# Mutating a nanobody against ferredoxin III

The target is ferredoxin III from Pseudomonadota, or possibly one domain of it.

Target sequence: MADFTITLPSGRAWTPKFAESINEEKCIGCGRCFKVCGRDVLQLVGLNDEGERIAVGDDEDDDEYEKKVMTIANPENCVGCEACMKICPKKCYTHSAAQAA

Starting nanobody, numbered sequentially along the chain: DVQLVESGGGLVQPGGSLRLSCAASESHISDLNLAWYRQGPGEQRELVAVILFYDLTGYADSVKGRFTISRDNAKNMVYLLMSNLRPEDTAVYYCNRFRYNPWGQGTQVTVSS

This is the structural model for those sequences.
Amino acid sequence: MADFTITLPSGRAWTPKFAESINEEKCIGCGRCFKVCGRDVLQLVGLNDEGERIAVGDDEDDDEYEKKVMTIANPENCVGCEACMKICPKKCYTHSAAQAA
Amino acid sequence: DVQLVESGGGLVQPGGSLRLSCAASESHISDLNLAWYRQGPGEQRELVAVILFYDLTGYADSVKGRFTISRDNAKNMVYLLMSNLRPEDTAVYYCNRFRYNPWGQGTQVTVSS
Repeated sequence: MADFTITLPSGRAWTPKFAESINEEKCIGCGRCFKVCGRDVLQLVGLNDEGERIAVGDDEDDDEYEKKVMTIANPENCVGCEACMKICPKKCYTHSAAQAA
Repeated sequence: DVQLVESGGGLVQPGGSLRLSCAASESHISDLNLAWYRQGPGEQRELVAVILFYDLTGYADSVKGRFTISRDNAKNMVYLLMSNLRPEDTAVYYCNRFRYNPWGQGTQVTVSS
């Protein structure tokens, strides 16, 4: 079993590393990763004082949540570029390669 | 939600060729990451080929040089062209969005003399 690789047009191999998880305790909800992704992978959500996830900006009461955190909503859209990890000021991301035989 | 249906499997002799097709039911597929997987008898499902944005492709070492993934965005189709087939390529082949659940029914490929 080996890390899955892509052959670029140049002929070079690239090993994409896909976003697996975000540490919500470290996340400050800054949105930098969301701005660089562009692939509809991430979604900002609110956490209330009971730890429940609630929609951001969908309610007239924006202050009903205690903090905002980034989540991986659509992991299947990730292309493994690691831009989100590289821009994150709090090092919240875990990435991994896909495995192939 | 995109429905993907595999077809084109069958019985083929070693050294033969076969093209698998994957029809997308209702979605524009040009922005999707799409993959072929396979599962042989008693084996775990394994990644065979991926096609990402800009049609970047990658292959498992076991099929490199023999299999080609492609897509036709106008027809909402994904293909896996398999050549120089070997008995160890015998498996149920699945088309899916890369890293997505759930799985379809798949299409059986049997390579036997």

All structures and binding outcomes here are computational predictions, and none has been measured.

1. The first mutant is R99H, in CDR3. The parent's R99 lies against target F18 and forms a salt bridge with target E20. In this binder, R99H reduces predicted binding. Histidine keeps the F18 contact but loses the salt bridge, probably because it is shorter and mostly uncharged.

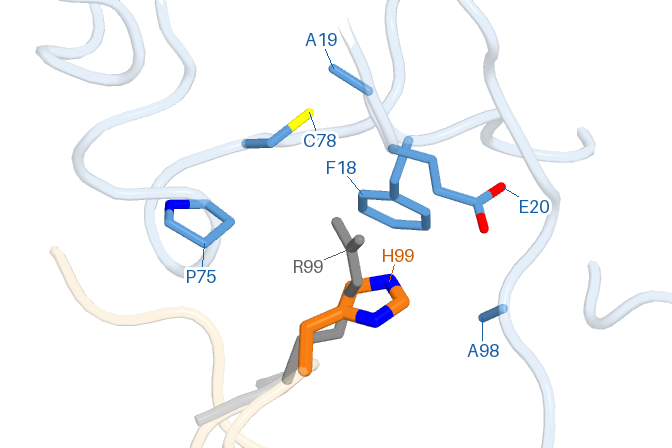
R99H near target F18, E20 and P75, with the old side chain gray, the new one orange and target residues blue. Each close-up shows one of several predicted models, with close polar atoms joined by dashes; the text counts only contacts that most of the models share.

2. N33R changes a CDR1 asparagine that hydrogen-bonds to the target backbone at E76 and C78. The computed result is a large loss of binding. The mutant cannot be placed reliably on the target, so its contacts are unknown. A long, charged arginine may not fit where a short amide meets the backbone.

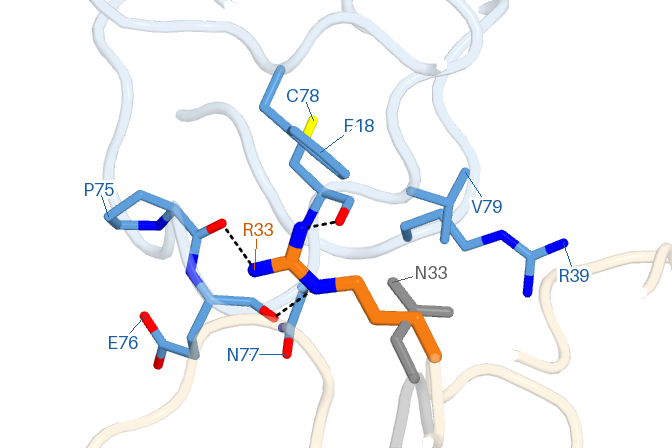
N33R with target residues including E76, N77 and C78.

3. T57S alters a CDR2 residue whose backbone hydrogen-bonds to the backbone of target T7. The mutation leaves predicted binding about where it was. Serine only grazes target I6 and T7, and the hydrogen bond is no longer seen, at little apparent cost. The parent keeps T57.

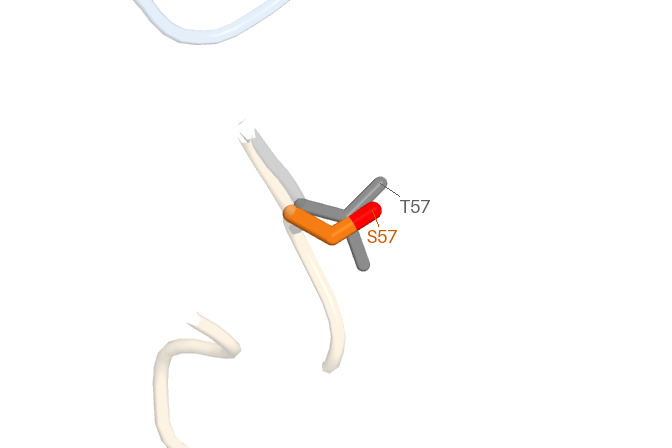
T57S, with no target residue close enough to be drawn.

4. T57I replaces the same threonine, the backbone partner of target T7, with a hydrophobic residue. It makes the nanobody a stronger predicted binder and becomes the parent. The backbone bond persists, while binder F53 loses contact with target V79 and binder L56 with target P9. These contacts do not explain the gain, though isoleucine's preference for an extended backbone may suit pairing with the target strand.

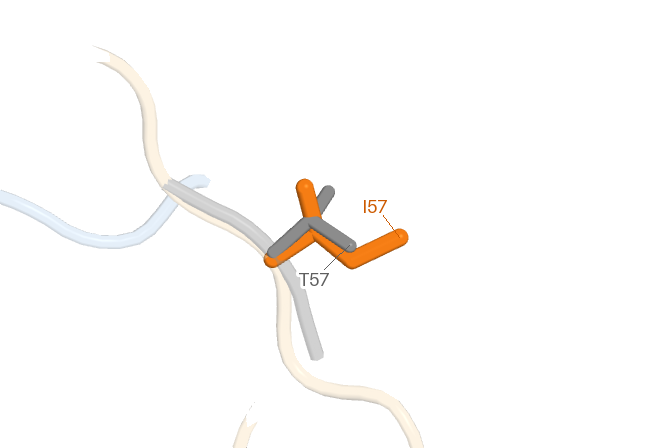
T57I, with no target residue near enough to appear.

5. F53L changes a CDR2 ring that now rests against target R39. The mutation seems to hurt binding in the model. Leucine touches both R39 and V79 of the target, so the contacts offer no clear reason, and reaching an additional residue need not mean a better fit.

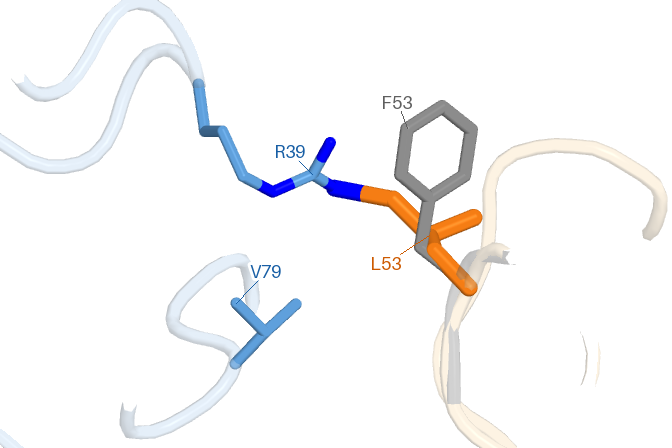
F53L with target R39 and V79.

6. F98W enlarges a CDR3 ring that sits against target F18 and A98. In this binder, it sharply reduces predicted binding. Tryptophan keeps both contacts, but binder I57 loses its bond to target T7, and the framework picks up contacts with the target's chain ends, M1 and A101. The larger ring may push the nanobody into a poorer orientation.

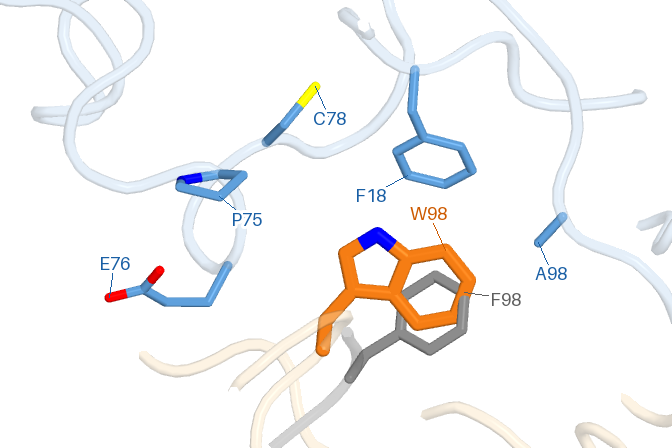
F98W with target residues including F18 and A98.

7. L52W replaces a CDR2 leucine that touches target I6. The prediction for this mutant is a loss of binding. Tryptophan reaches target I6, F18 and V79 and hydrogen-bonds to the V79 backbone, while binder F53 regains V79. The richer contacts do not account for the result, although fitting so large a ring could carry a cost.

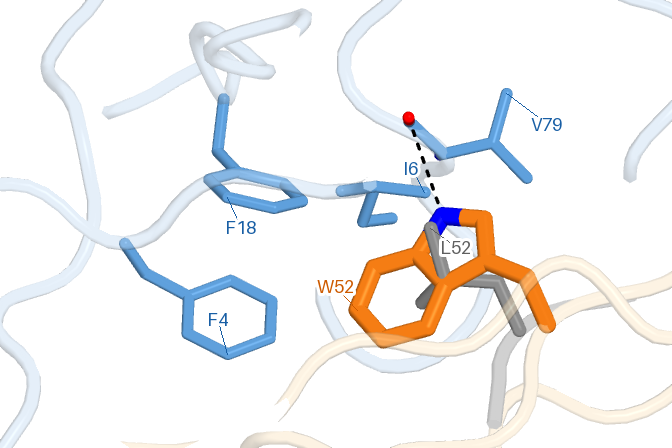
L52W with target F4, I6, F18 and V79.

8. F53A trims the ring lying against target R39 to a methyl group. This pushes predicted binding upward, and the mutant becomes the parent, carrying T57I/F53A. Alanine only brushes target R39 and V79, but binder Y54 now meets R39 and binder L56 meets target I6. A small residue may let the rest of CDR2 settle in a way that neither phenylalanine nor leucine allows.

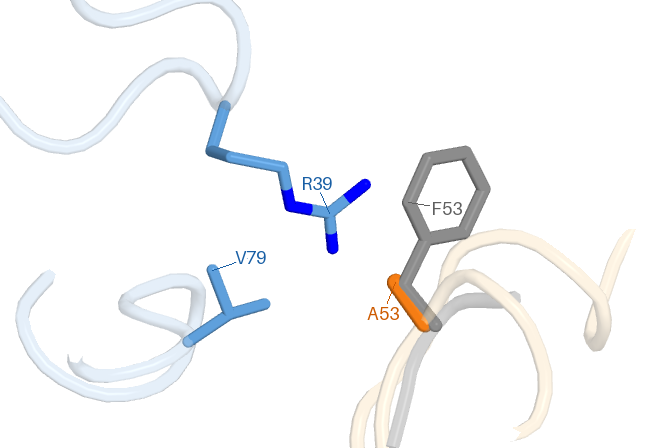
F53A with target R39 and V79.

9. R99Y puts an aromatic ring in place of the arginine that contacts target F18 and pairs with target E20. It leaves the nanobody a weaker predicted binder. Tyrosine gives up both interactions and lies against target P75, while binder R97 takes over from Y100 in leaning on target E76. As with histidine, the missing salt bridge is a likely cause.

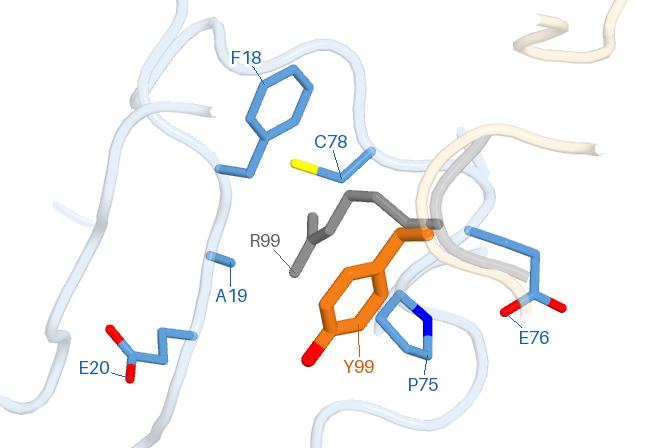
R99Y with target residues including F18, E20 and P75.

10. V50F enlarges a CDR2 valine that touches target F4. The mutation seems to matter little for computed binding, and the parent keeps V50. Phenylalanine contacts target F4 and I6, binder L52 reaches target F18, and binder A60 reaches F4, but binder I57 loses its bond to target T7. The added hydrophobic contact and the lost bond may roughly cancel.

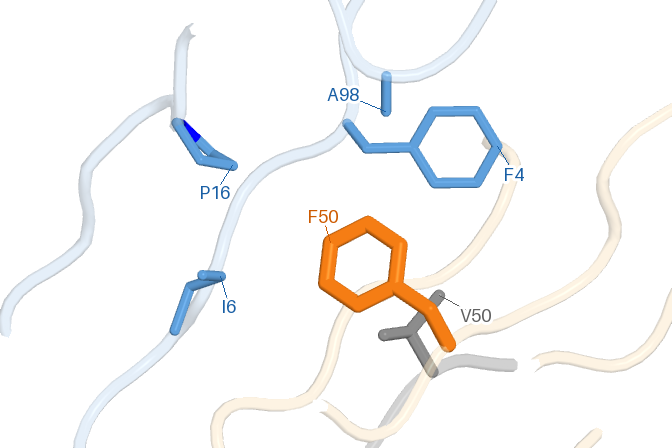
V50F with target residues including F4 and I6.

11. N33Y replaces the asparagine that bonds to the backbone of target E76 and C78. In this binder, it greatly reduces predicted binding. Tyrosine instead hydrogen-bonds to target R39 and lies against N77 and V79. Binder D31 and Y54 lose R39, binder L56 loses target I6, and the framework engages the target's terminal A101. Together with N33R, this suggests that bulk here disrupts a close fit to the target backbone.

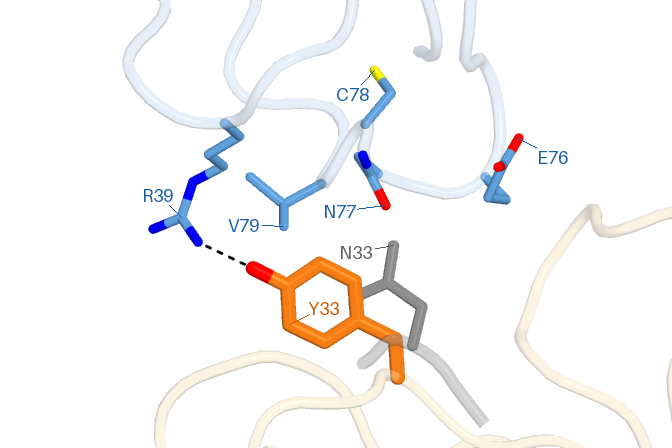
N33Y with target R39, E76, N77, C78 and V79.

12. F98H swaps the ring touching target F18 and A98 for a smaller, more polar one. The computed outcome is a gain in binding, and the parent now carries T57I/F53A/F98H. Histidine keeps only the F18 contact. Its binder neighbor R99 gains target P75, while binder L56 loses target I6. The compact ring may give R99 room to sit better.

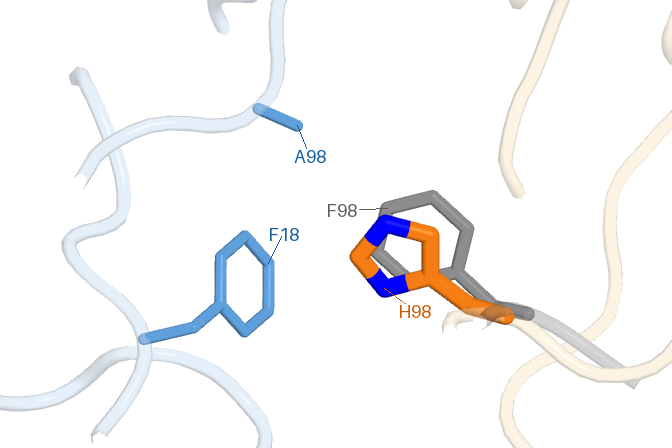
F98H with target F18 and A98.

13. H98V replaces that histidine, which rests against target F18, with a short, branched side chain. Predicted binding drops steeply. Valine still touches F18, but binder R99 loses target P75 and a hydrogen bond to the target A19 backbone. Binder L52 loses target V79, and framework R45 and L47 engage target Q99. Smallness alone is apparently not enough, and a flat ring of modest size may be what holds CDR3 in place.

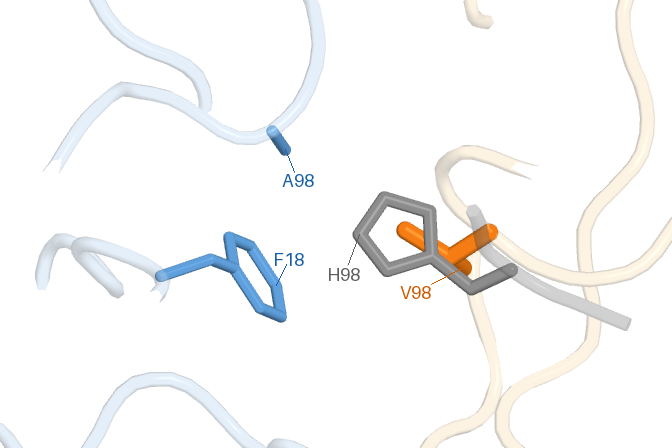
H98V with target F18 and A98.

14. Y100R changes a CDR3 tyrosine that lies against target E76. It makes the nanobody a weaker predicted binder. Arginine keeps the contact and adds a salt bridge to E76, but binder R99 loses target P75, and framework E46 touches target A101. An exposed salt bridge often gains little against competing water, and this one may not repay the disturbance to the loop.

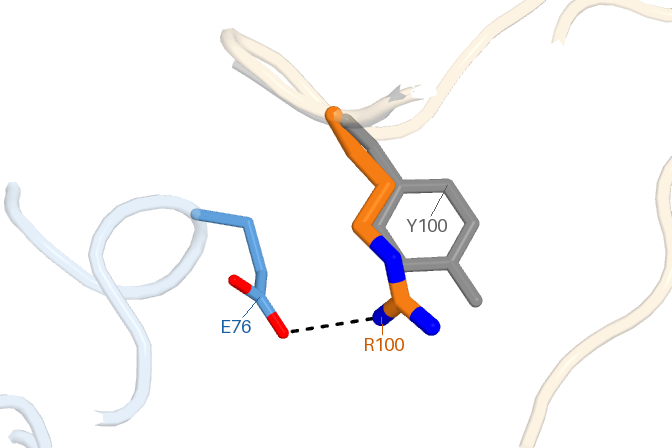
Y100R with target E76.

15. I57T restores the starting residue at the position that pairs with the target T7 backbone. The reversion seems to hurt modelled binding. The backbone bond remains, but binder L52 moves from target V79 to I6, binder Y54 loses target R39, and framework E46 touches target A101. Isoleucine thus outperforms threonine in this background too, perhaps by influencing how CDR2 sits.

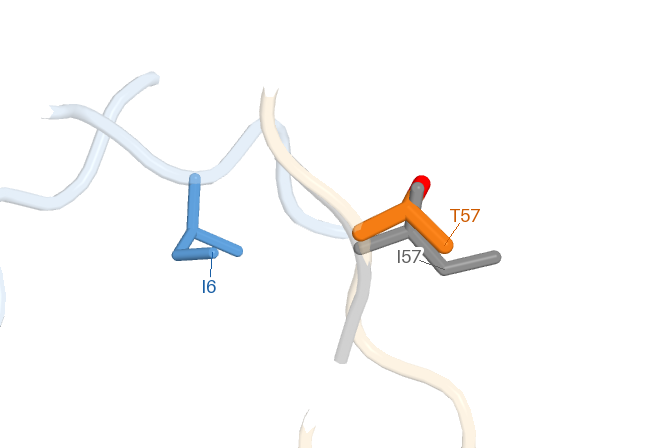
I57T with target I6.

16. I57P puts a rigid ring into the same backbone partner of target T7. In this binder, I57P reduces predicted binding. A backbone bond to T7 survives, presumably through the carbonyl, since proline has no amide hydrogen. Binder L52 trades target V79 for I6, W14 and F18, and binder Y54 loses target R39. The same losses accompany I57T, again suggesting a less favorable CDR2 arrangement.

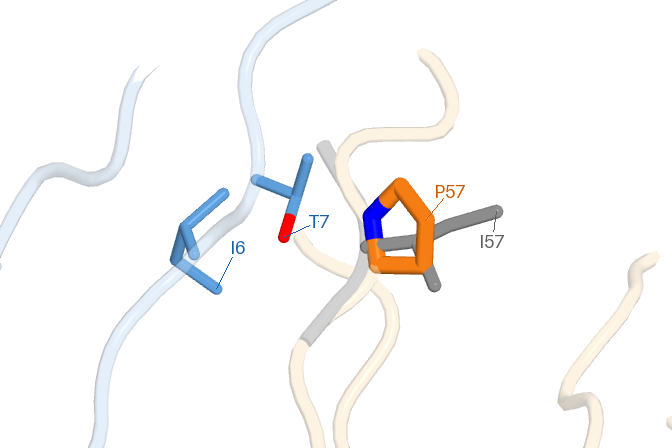
I57P with target I6 and T7.

The best design carries F53A/T57I/F98H. It is predicted to bind far better than the starting nanobody, and its interface is modelled with confidence.

Final sequence: DVQLVESGGGLVQPGGSLRLSCAASESHISDLNLAWYRQGPGEQRELVAVILAYDLIGYADSVKGRFTISRDNAKNMVYLLMSNLRPEDTAVYYCNRHRYNPWGQGTQVTVSS

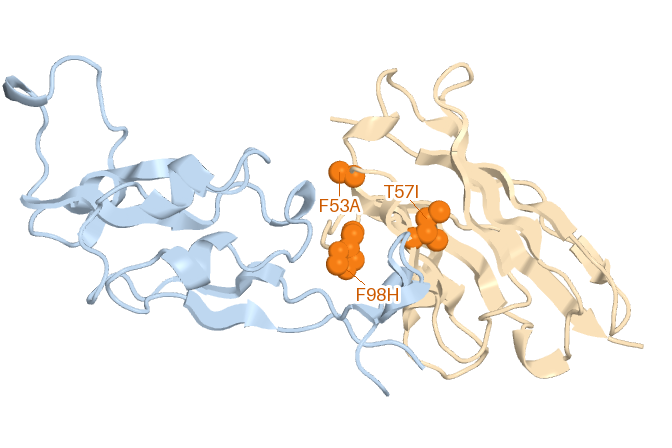
The final complex, with the target pale blue, the binder pale orange and the side chains that differ from the start as orange spheres.

For this target, the predictions favor a binder that keeps its polar anchors. Binder N33 offers a short amide to the backbone of target E76 and C78. Binder R99 supplies a long, positive side chain that pairs with target E20, lies along F18 and P75, and bonds to the A19 and P75 backbone. Beside it, the favored residues are a compact histidine ring at 98 against target F18 and a tyrosine at 100 against target E76. Binder D31 and R97 hydrogen-bond to target R39 and N77 respectively, though neither was mutated.

Around CDR2, the predictions favor isoleucine at 57, where the backbone pairs with target T7, and alanine at 53, with Y54 left to meet target R39. Moderate hydrophobic residues cover the rest, with binder L47 and V50 against target F4 and L52 against target V79. Position 50 also tolerates phenylalanine.

The predictions disfavor bulk at binder positions 33, 52 and 53, tryptophan or valine at 98, loss of the charge at 99, arginine at 100, and threonine or proline in place of I57. Extra contacts alone are a poor guide, and new framework contacts with the target's chain ends repeatedly accompany weaker predicted binding.